Scientist: The target is the bacterial N-glycosidase YbiA: MHDSKLLEDLRARFNAGEPLDFTFFWGHQRSKDAVTASCFSQWYEAEFVVEGQRYPTAEHFMMAEKAALFDDQEIRAQVLQAPTPNAAKALGRKVRGFNDQRWLQHRYDIVVQANQAKFSQNPELNEFLMRTGSRVIVEASPVDAIWGIGLAQDHADVNDPNLWKGLNLLGFALMQVRDGRVGSS

The starting binder is a nanobody: QVQLQESGGGLVQAGGSLRLSCTTSGFTVDIDLMSWFRQAPGEEREFVGAIFVGDGTTYYADSVKGRFTISRDNAKNTFYLQMNSLKTEDTAVYYCAAQVDLPTPGGEKYYWGQGTQVTVSS

The predicted pose of the binder on its target:
């Protein structure tokens, strides 16, 4: 319910004739010369601290909070020690006691919390986020229909939210952080 | 001048294999992501797979998973699409595309090759 509302609201803006500008990302490579839209990726390496615990990426935070949500302290400890976001994601798939409905209720706010800490604690990333202005931030992933739109950036349909094949939850979470709306909608 | 050039297409019998190459030149910034797409006549362009250049992570469309493999050479100027267990449904023009992120929001770009024809006969 909550997850689909964000996309429904964007579609309503588009259908009412509001001109929308977009910034797309699907990649996590850190450029040595400049901050780019890759910084929006959950896998981008940018350390931040929440309640005294360091996280090397937003993916590590998301998987640690997933494990905590289901009281899997063993997996949580392993996630915190994972050397890569790929390893953290793999551990997150092993969380014991997992319940789909409870995860659906919490996943968006967990990602907002991660990105609030990530961007507030890394000023150069926050500067890039703020320079997006009022642009709609879009994860143009052809393989992710939850956090992204299920389309690559070059697809003819990327500029029409009615035709997206995914929810773009990461894009919405990033815009919530940019716009100063912390917590659940 | 940025260029991507596909090669290695051709006619192959169903069940066979082909290896496509995508050679890159003229890039002044690092490529973040190299993707393969295909387009059959009268169809929309379809995502096939991608490799993230920095860490080598790959993704594949469900229709090709387990049959196709993306890799790159050690010189890092050529990317490959290894296509095994080919089906007539794989008949298409195959394109490589490089994604480059720029430091300006909204300036993100894809660069496209010209395409190479793959035809899979029964």
């Amino acid at each position: 319910m909550h997850d689909s509302k964000l996309l429904e609201d964007l579609r309503a803006r588009f259908n009412a004739g509001e001109p929308l500008d977009f910034t797309f990302f699907w990649g996590h490579q850190r450029s040595k010369d400049a901050v780019t839209a890759s910084c929006f990726s959950q896998w981008y390496e940018a350390e931040f601290v929440v309640e005294g615990q360091r996280y090397p990426t937003a993916e590590h935070f998301m998987m640690a909070e997933k494990a905590a949500l289901f009281d899997d302290q063993e997996i949580r400890a392993q996630v915190l020690q994972a050397p890569t976001p790929n390893a953290a994601k793999a551990l997150g798939r092993k969380v014991r006691g997992f319940n789909d409905q409870r995860w659906l209720q919490h996943r968006y706010d967990i990602v907002v919390q991660a990105n609030q800490a990530k961007f507030s604690q890394n000023p150069e990333l926050n500067e890039f986020l703020m320079r997006t202005g009022s642009r709609v931030i879009v994860e143009a992933s052809p393989v992710d229909a939850i956090w992204g739109i299920g389309l690559a950036q070059d697809h003819a349909d990327v500029n029409d939210p009615n035709l997206w094949k995914g929810l773009n939850l990461l894009g919405f979470a990033l815009m919530q952080v940019r716009d100063g709306r912390v917590g659940s909608s | 001048q940025v260029q991507l050039q596909e090669s290695g297409g051709g006619l192959v019998q169903a069940g066979g294999s082909l290896r496509l190459s995508c050679t890159t030149s003229g890039f002044t910034v690092d490529i973040d992501l190299m993707s393969w797409f295909r387009q059959a006549p009268g169809e929309e362009r379809e995502f096939v797979g991608a490799i993230f250049v920095g860490d080598g992570t790959t993704y594949y469309a469900d229709s090709v998973k387990g049959r196709f493999t993306i890799s790159r050479d050690n010189a890092k100027n050529t990317f490959y699409l290894q296509m095994n267990s080919l089906k007539t449904e794989d008949t298409a023009v195959y394109y490589c595309a490089a994604q480059v992120d720029l430091p300006t929001p909204g300036g993100e770009k894809y660069y496209w090759g010209q395409g190479t024809q793959v035809t899979v006969s029964s």

How does it sit?

Colleague: All structures and binding effects here are computed, not measured. Numbering is sequential, with no antibody scheme. Binder L33, F47, A50, F52 and Y59 surround target W26. CDR3 reaches target T23, T36 and the helical residues F128, R131 and T132, while binder F37, Y110 and W112 rest against target D154.

Scientist: Does F52N+P103V+E108M make it bind better?

Colleague: No, predicted binding is far worse. Originally, binder F52 lies against target W26 to H28, P103 against target A34, and E108 hydrogen-bonds to target T23. The variant has no reliable pose, so the responsible mutation is unclear.

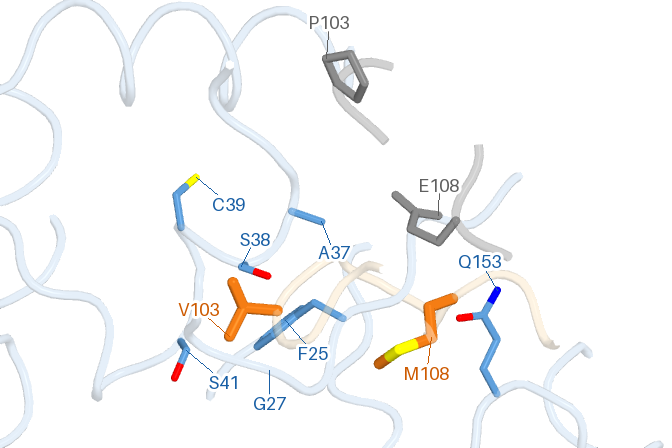
E108M+P103V overlaid on the earlier pose near target F25 and S38, with old side chains gray, new ones orange and target residues blue. Dashes in these pictures mark polar contacts in a single prediction; the text counts only contacts that most of the models share.

Scientist: Would P103V+E108N tighten or loosen the grip?

Colleague: Loosen it greatly, in the prediction, leaving placement uncertain. Valine lacks proline's backbone constraint, and asparagine is shorter than glutamate, so it may not reach target T23.

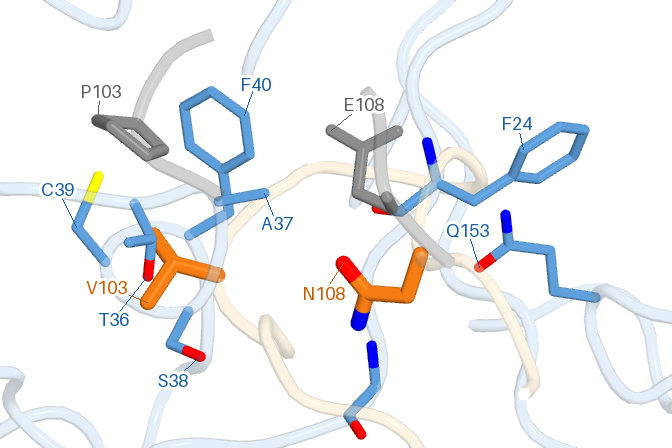
P103V+E108N overlaid near target F24 and T36.

Scientist: What happens with Y59W+D101H+K109N?

Colleague: Predicted binding drops sharply. Binder Y59 contacts target W26 and V143, D101 meets target T36, and K109 grazes target Q153. Larger rings might crowd the first two sites, but no dependable pose confirms that.

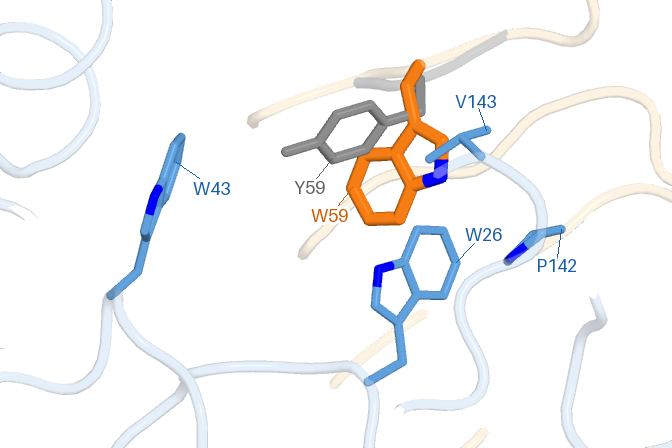
Y59W overlaid near target W26 and V143.

Scientist: Your brief verdict on L33V+P103Y+G106L?

Colleague: A predicted decline, without a clear pose. Valine shortens a side chain touching target W26. Replacing binder P103 and G106 may also reshape the backbone that hydrogen-bonds to target R131 and T23.

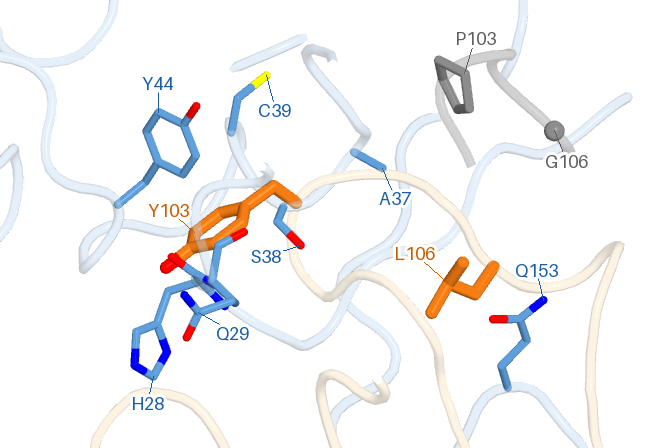
P103Y+G106L overlaid near target A37 and S38.

Scientist: Does F52R+G54T+Y59F improve binding?

Colleague: No, computed binding is much worse, and the new contacts are uncertain. Arginine brings charge beside target H28, threonine restricts a backbone bonded to target Q29, and phenylalanine removes a hydroxyl near target V143. Any could matter.

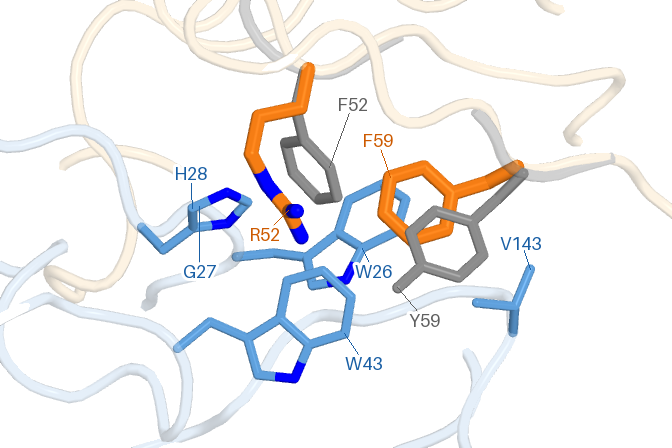
Y59F+F52R overlaid near target W26 and H28.

Scientist: Is the grip tighter or looser with A50M+F52L+Y59L?

Colleague: Far looser, as modelled, with no settled placement. All three original residues touch target W26. Losing two flat rings while enlarging alanine plausibly spoils that fit.

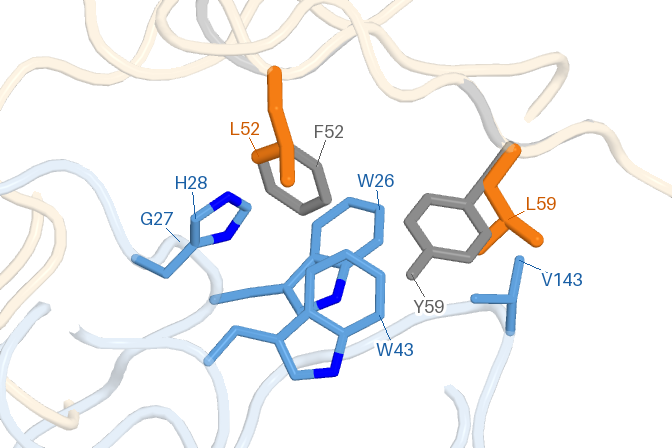
F52L+Y59L overlaid near target W26 and V143.

Scientist: Suppose I introduce F52M+G54H+Y59W?

Colleague: Expected binding falls steeply. These CDR2 positions cover target W26 through Q29, so their combined shape may matter, though the variant cannot be placed reliably.

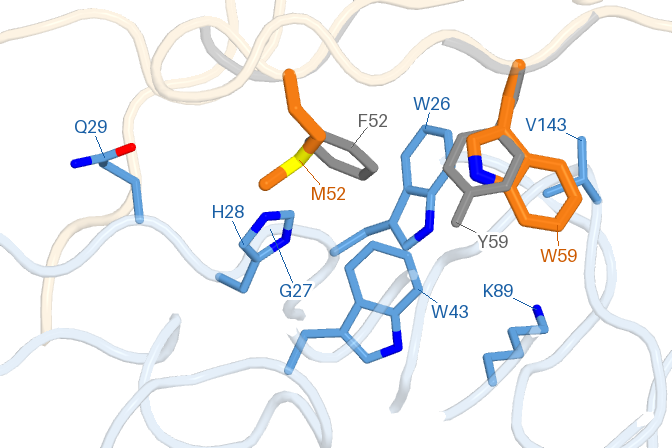
Y59W+F52M overlaid near target W26 and H28.

Scientist: Sum up P103Q+P105Y.

Colleague: A large predicted decline, with no trustworthy pose. Binder P105 originally leans on target F128, R131 and T132. Removing both prolines may leave CDR3 too flexible.

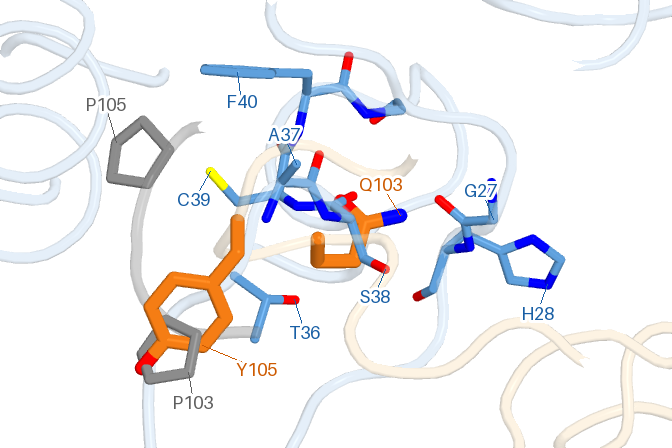
P103Q+P105Y overlaid near target T36 and S38.

Scientist: Does P103N alone help?

Colleague: No, it is predicted to bind far worse, which isolates binder P103 as important. The new contacts are unresolved, but proline's ring may hold the loop against target A34 and R131. Its loss could account for the earlier declines involving this position.

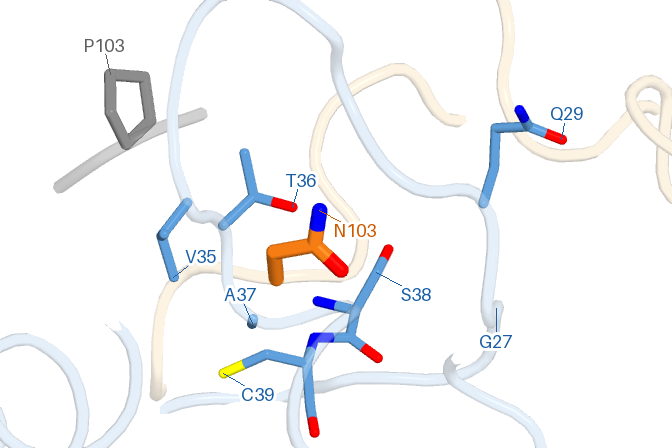
P103N overlaid near target V35 and T36.

Scientist: Would Q99L tighten or loosen the hold?

Colleague: Tighten it, by prediction, making this the running best. Binder Q99 hydrogen-bonds to the backbone of target W26, whereas leucine only brushes target W26, G27 and Q153. Elsewhere, binder E44 and D101 gain hydrogen bonds to target H155 and T36, while P103 and P105 lose some helix contacts. The local contacts don't explain the gain; the interface may resettle.

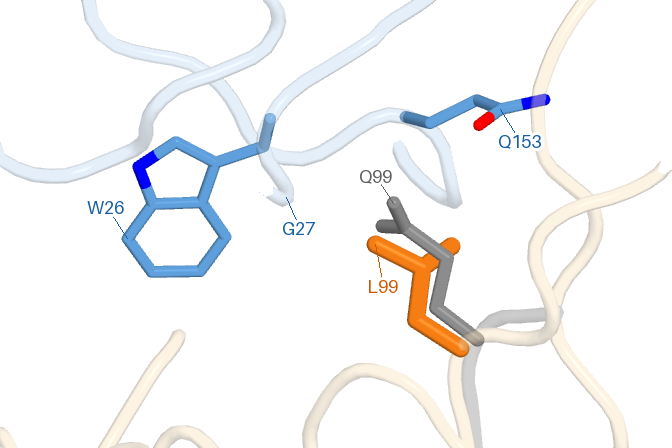
Q99L beside target W26, G27 and Q153.

Scientist: What happens if F52N+E108M is added?

Colleague: Predicted binding increases, and both join Q99L in the running best. Binder N52 trades broad ring contact for a hydrogen bond to target H28. M108 gives up glutamate's hydrogen bonds to target W26, G27 and S38, but nestles against target F25, W26, A37 and S38. A flexible, nonpolar chain plausibly suits that partly aromatic patch. Neither mutation is isolated, though the result suggests P103V hurt the first trial, which also lacked Q99L.

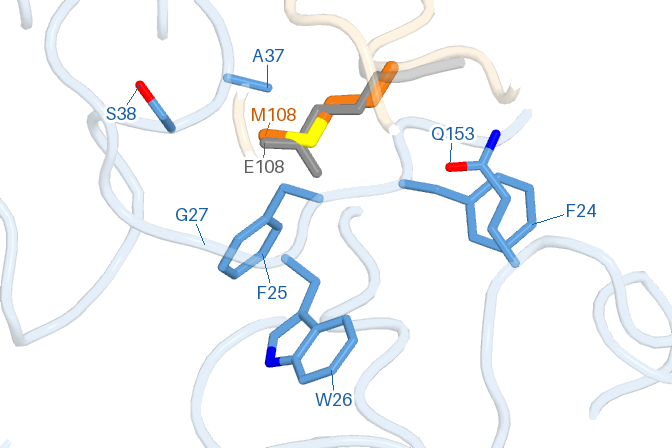
E108M beside target F25, W26, A37 and S38.

Scientist: Describe P103Y+M108W briefly.

Colleague: A steep computed decline, without a credible pose. The sensitive proline goes, and tryptophan may be too bulky where methionine fits against target F25 and W26.

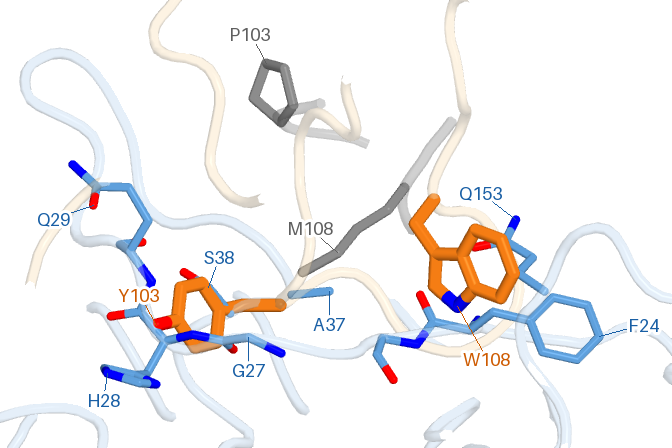
M108W+P103Y overlaid near target F25 and S38.

Scientist: Does L33V+G106R+Y110R bind better?

Colleague: No, modelled binding is far worse, although binder R110 forms a salt bridge with target D154. It loses tyrosine's contact with target Q153, V33 keeps target W26 but loses G27, and R106 merely skims target F24. Binder F37 also leaves target D154. The charge pair apparently cannot offset the other changes.

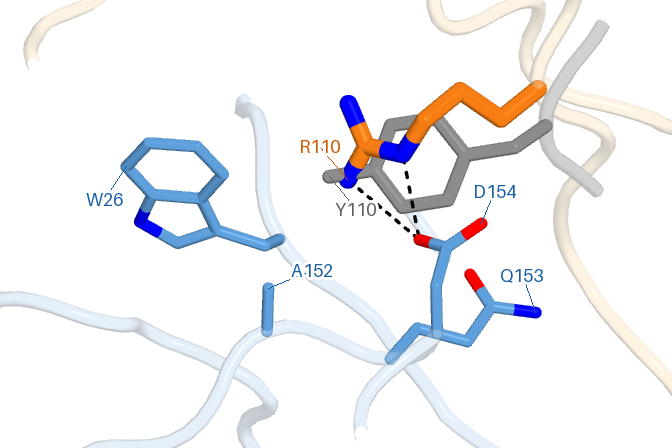
Y110R beside target Q153 and D154.

Scientist: Would N52E+D101S+T104L tighten or loosen things?

Colleague: Tighten them, the prediction says, and all three enter the running best. Binder E52 hydrogen-bonds to both the side chain and backbone of target H28 and touches G27. Where threonine hardly reaches target F128, binder L104 lies against target F128, R131 and T132. S101 still touches target T36 but loses aspartate's hydrogen bonds. Longer reach at 52 and more nonpolar surface at 104 may outweigh that loss.

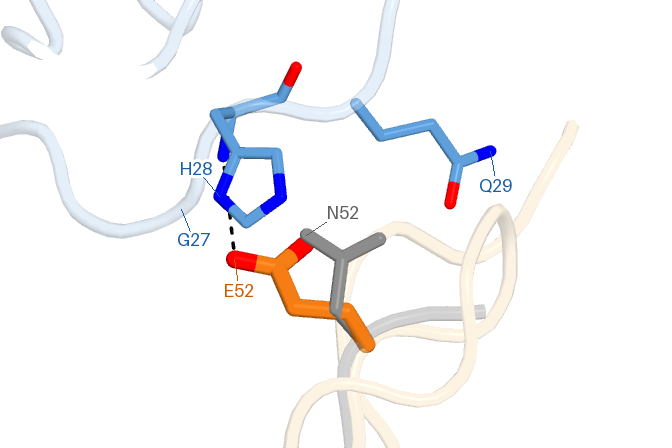
N52E beside target G27, H28 and Q29.

Scientist: What does I31T+L33Y+E52K do?

Colleague: Predicted binding decreases greatly, leaving the pose uncertain. Lysine cannot accept hydrogen bonds from target H28 as glutamate can, and tyrosine may crowd target W26. Binder I31 bonds to target Q29 through its backbone, so that mutation is harder to interpret.

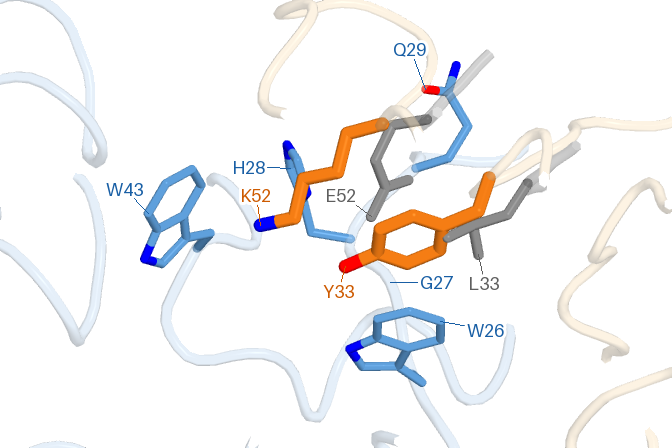
E52K+L33Y overlaid near target W26 and H28.

Scientist: And E52F+S101D+M108L, in short?

Colleague: A large expected decline. Binder F52 still touches target G27 and H28 but loses the hydrogen bonds. Branched L108 contacts target F24, F25 and Q153 while losing W26. D101 makes hydrogen bonds along target T36 to S38, apparently too little compensation.

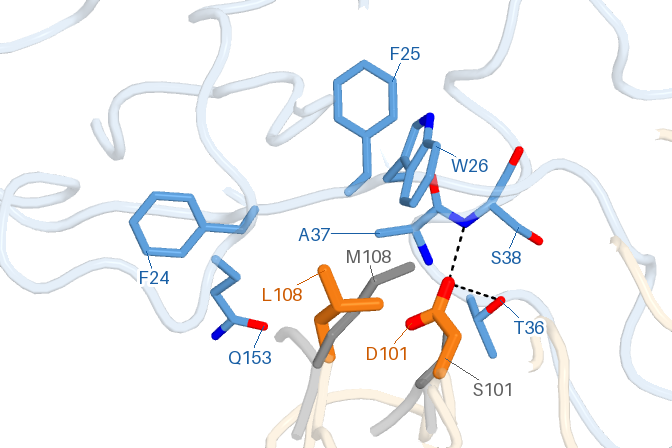
M108L+S101D beside target F25, W26 and T36.

Scientist: Which design is best overall?

Colleague: The one carrying F52E+Q99L+D101S+T104L+E108M, predicted to bind far better than the start, with a confidently modelled interface: QVQLQESGGGLVQAGGSLRLSCTTSGFTVDIDLMSWFRQAPGEEREFVGAIEVGDGTTYYADSVKGRFTISRDNAKNTFYLQMNSLKTEDTAVYYCAALVSLPLPGGMKYYWGQGTQVTVSS

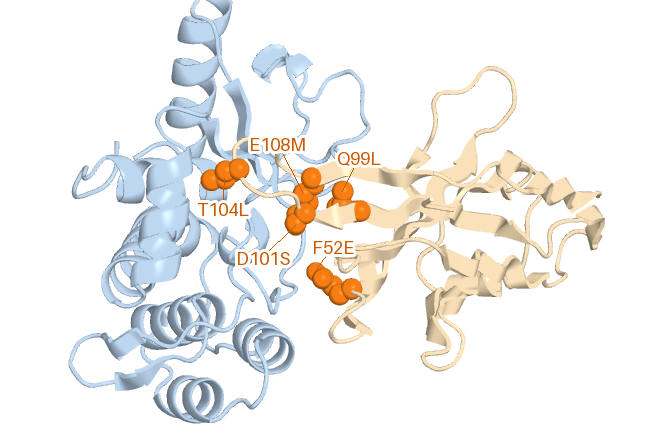
The final complex, with the target pale blue, the binder pale orange and mutated side chains as orange spheres.

Scientist: So what does this target want?

Colleague: The predictions favor a nonpolar and aromatic enclosure for target W26, built from binder L33, F47, A50, Y59 and a flexible M108. They favor a hydrogen-bond acceptor at binder 52 facing target H28, leucine at 104 against the target's helical patch, and leucine at 99, although only Q99L is tested alone. Binder F37, Y110 and W112 stay against target D154, with R45 supplying a salt bridge.

Keep binder P103, since every variant replacing it is predicted to bind worse. On the weaker evidence of combined mutations, avoid positive charge at binder 52, leucine or tryptophan at 108, and replacing L33, G54, Y59 or G106.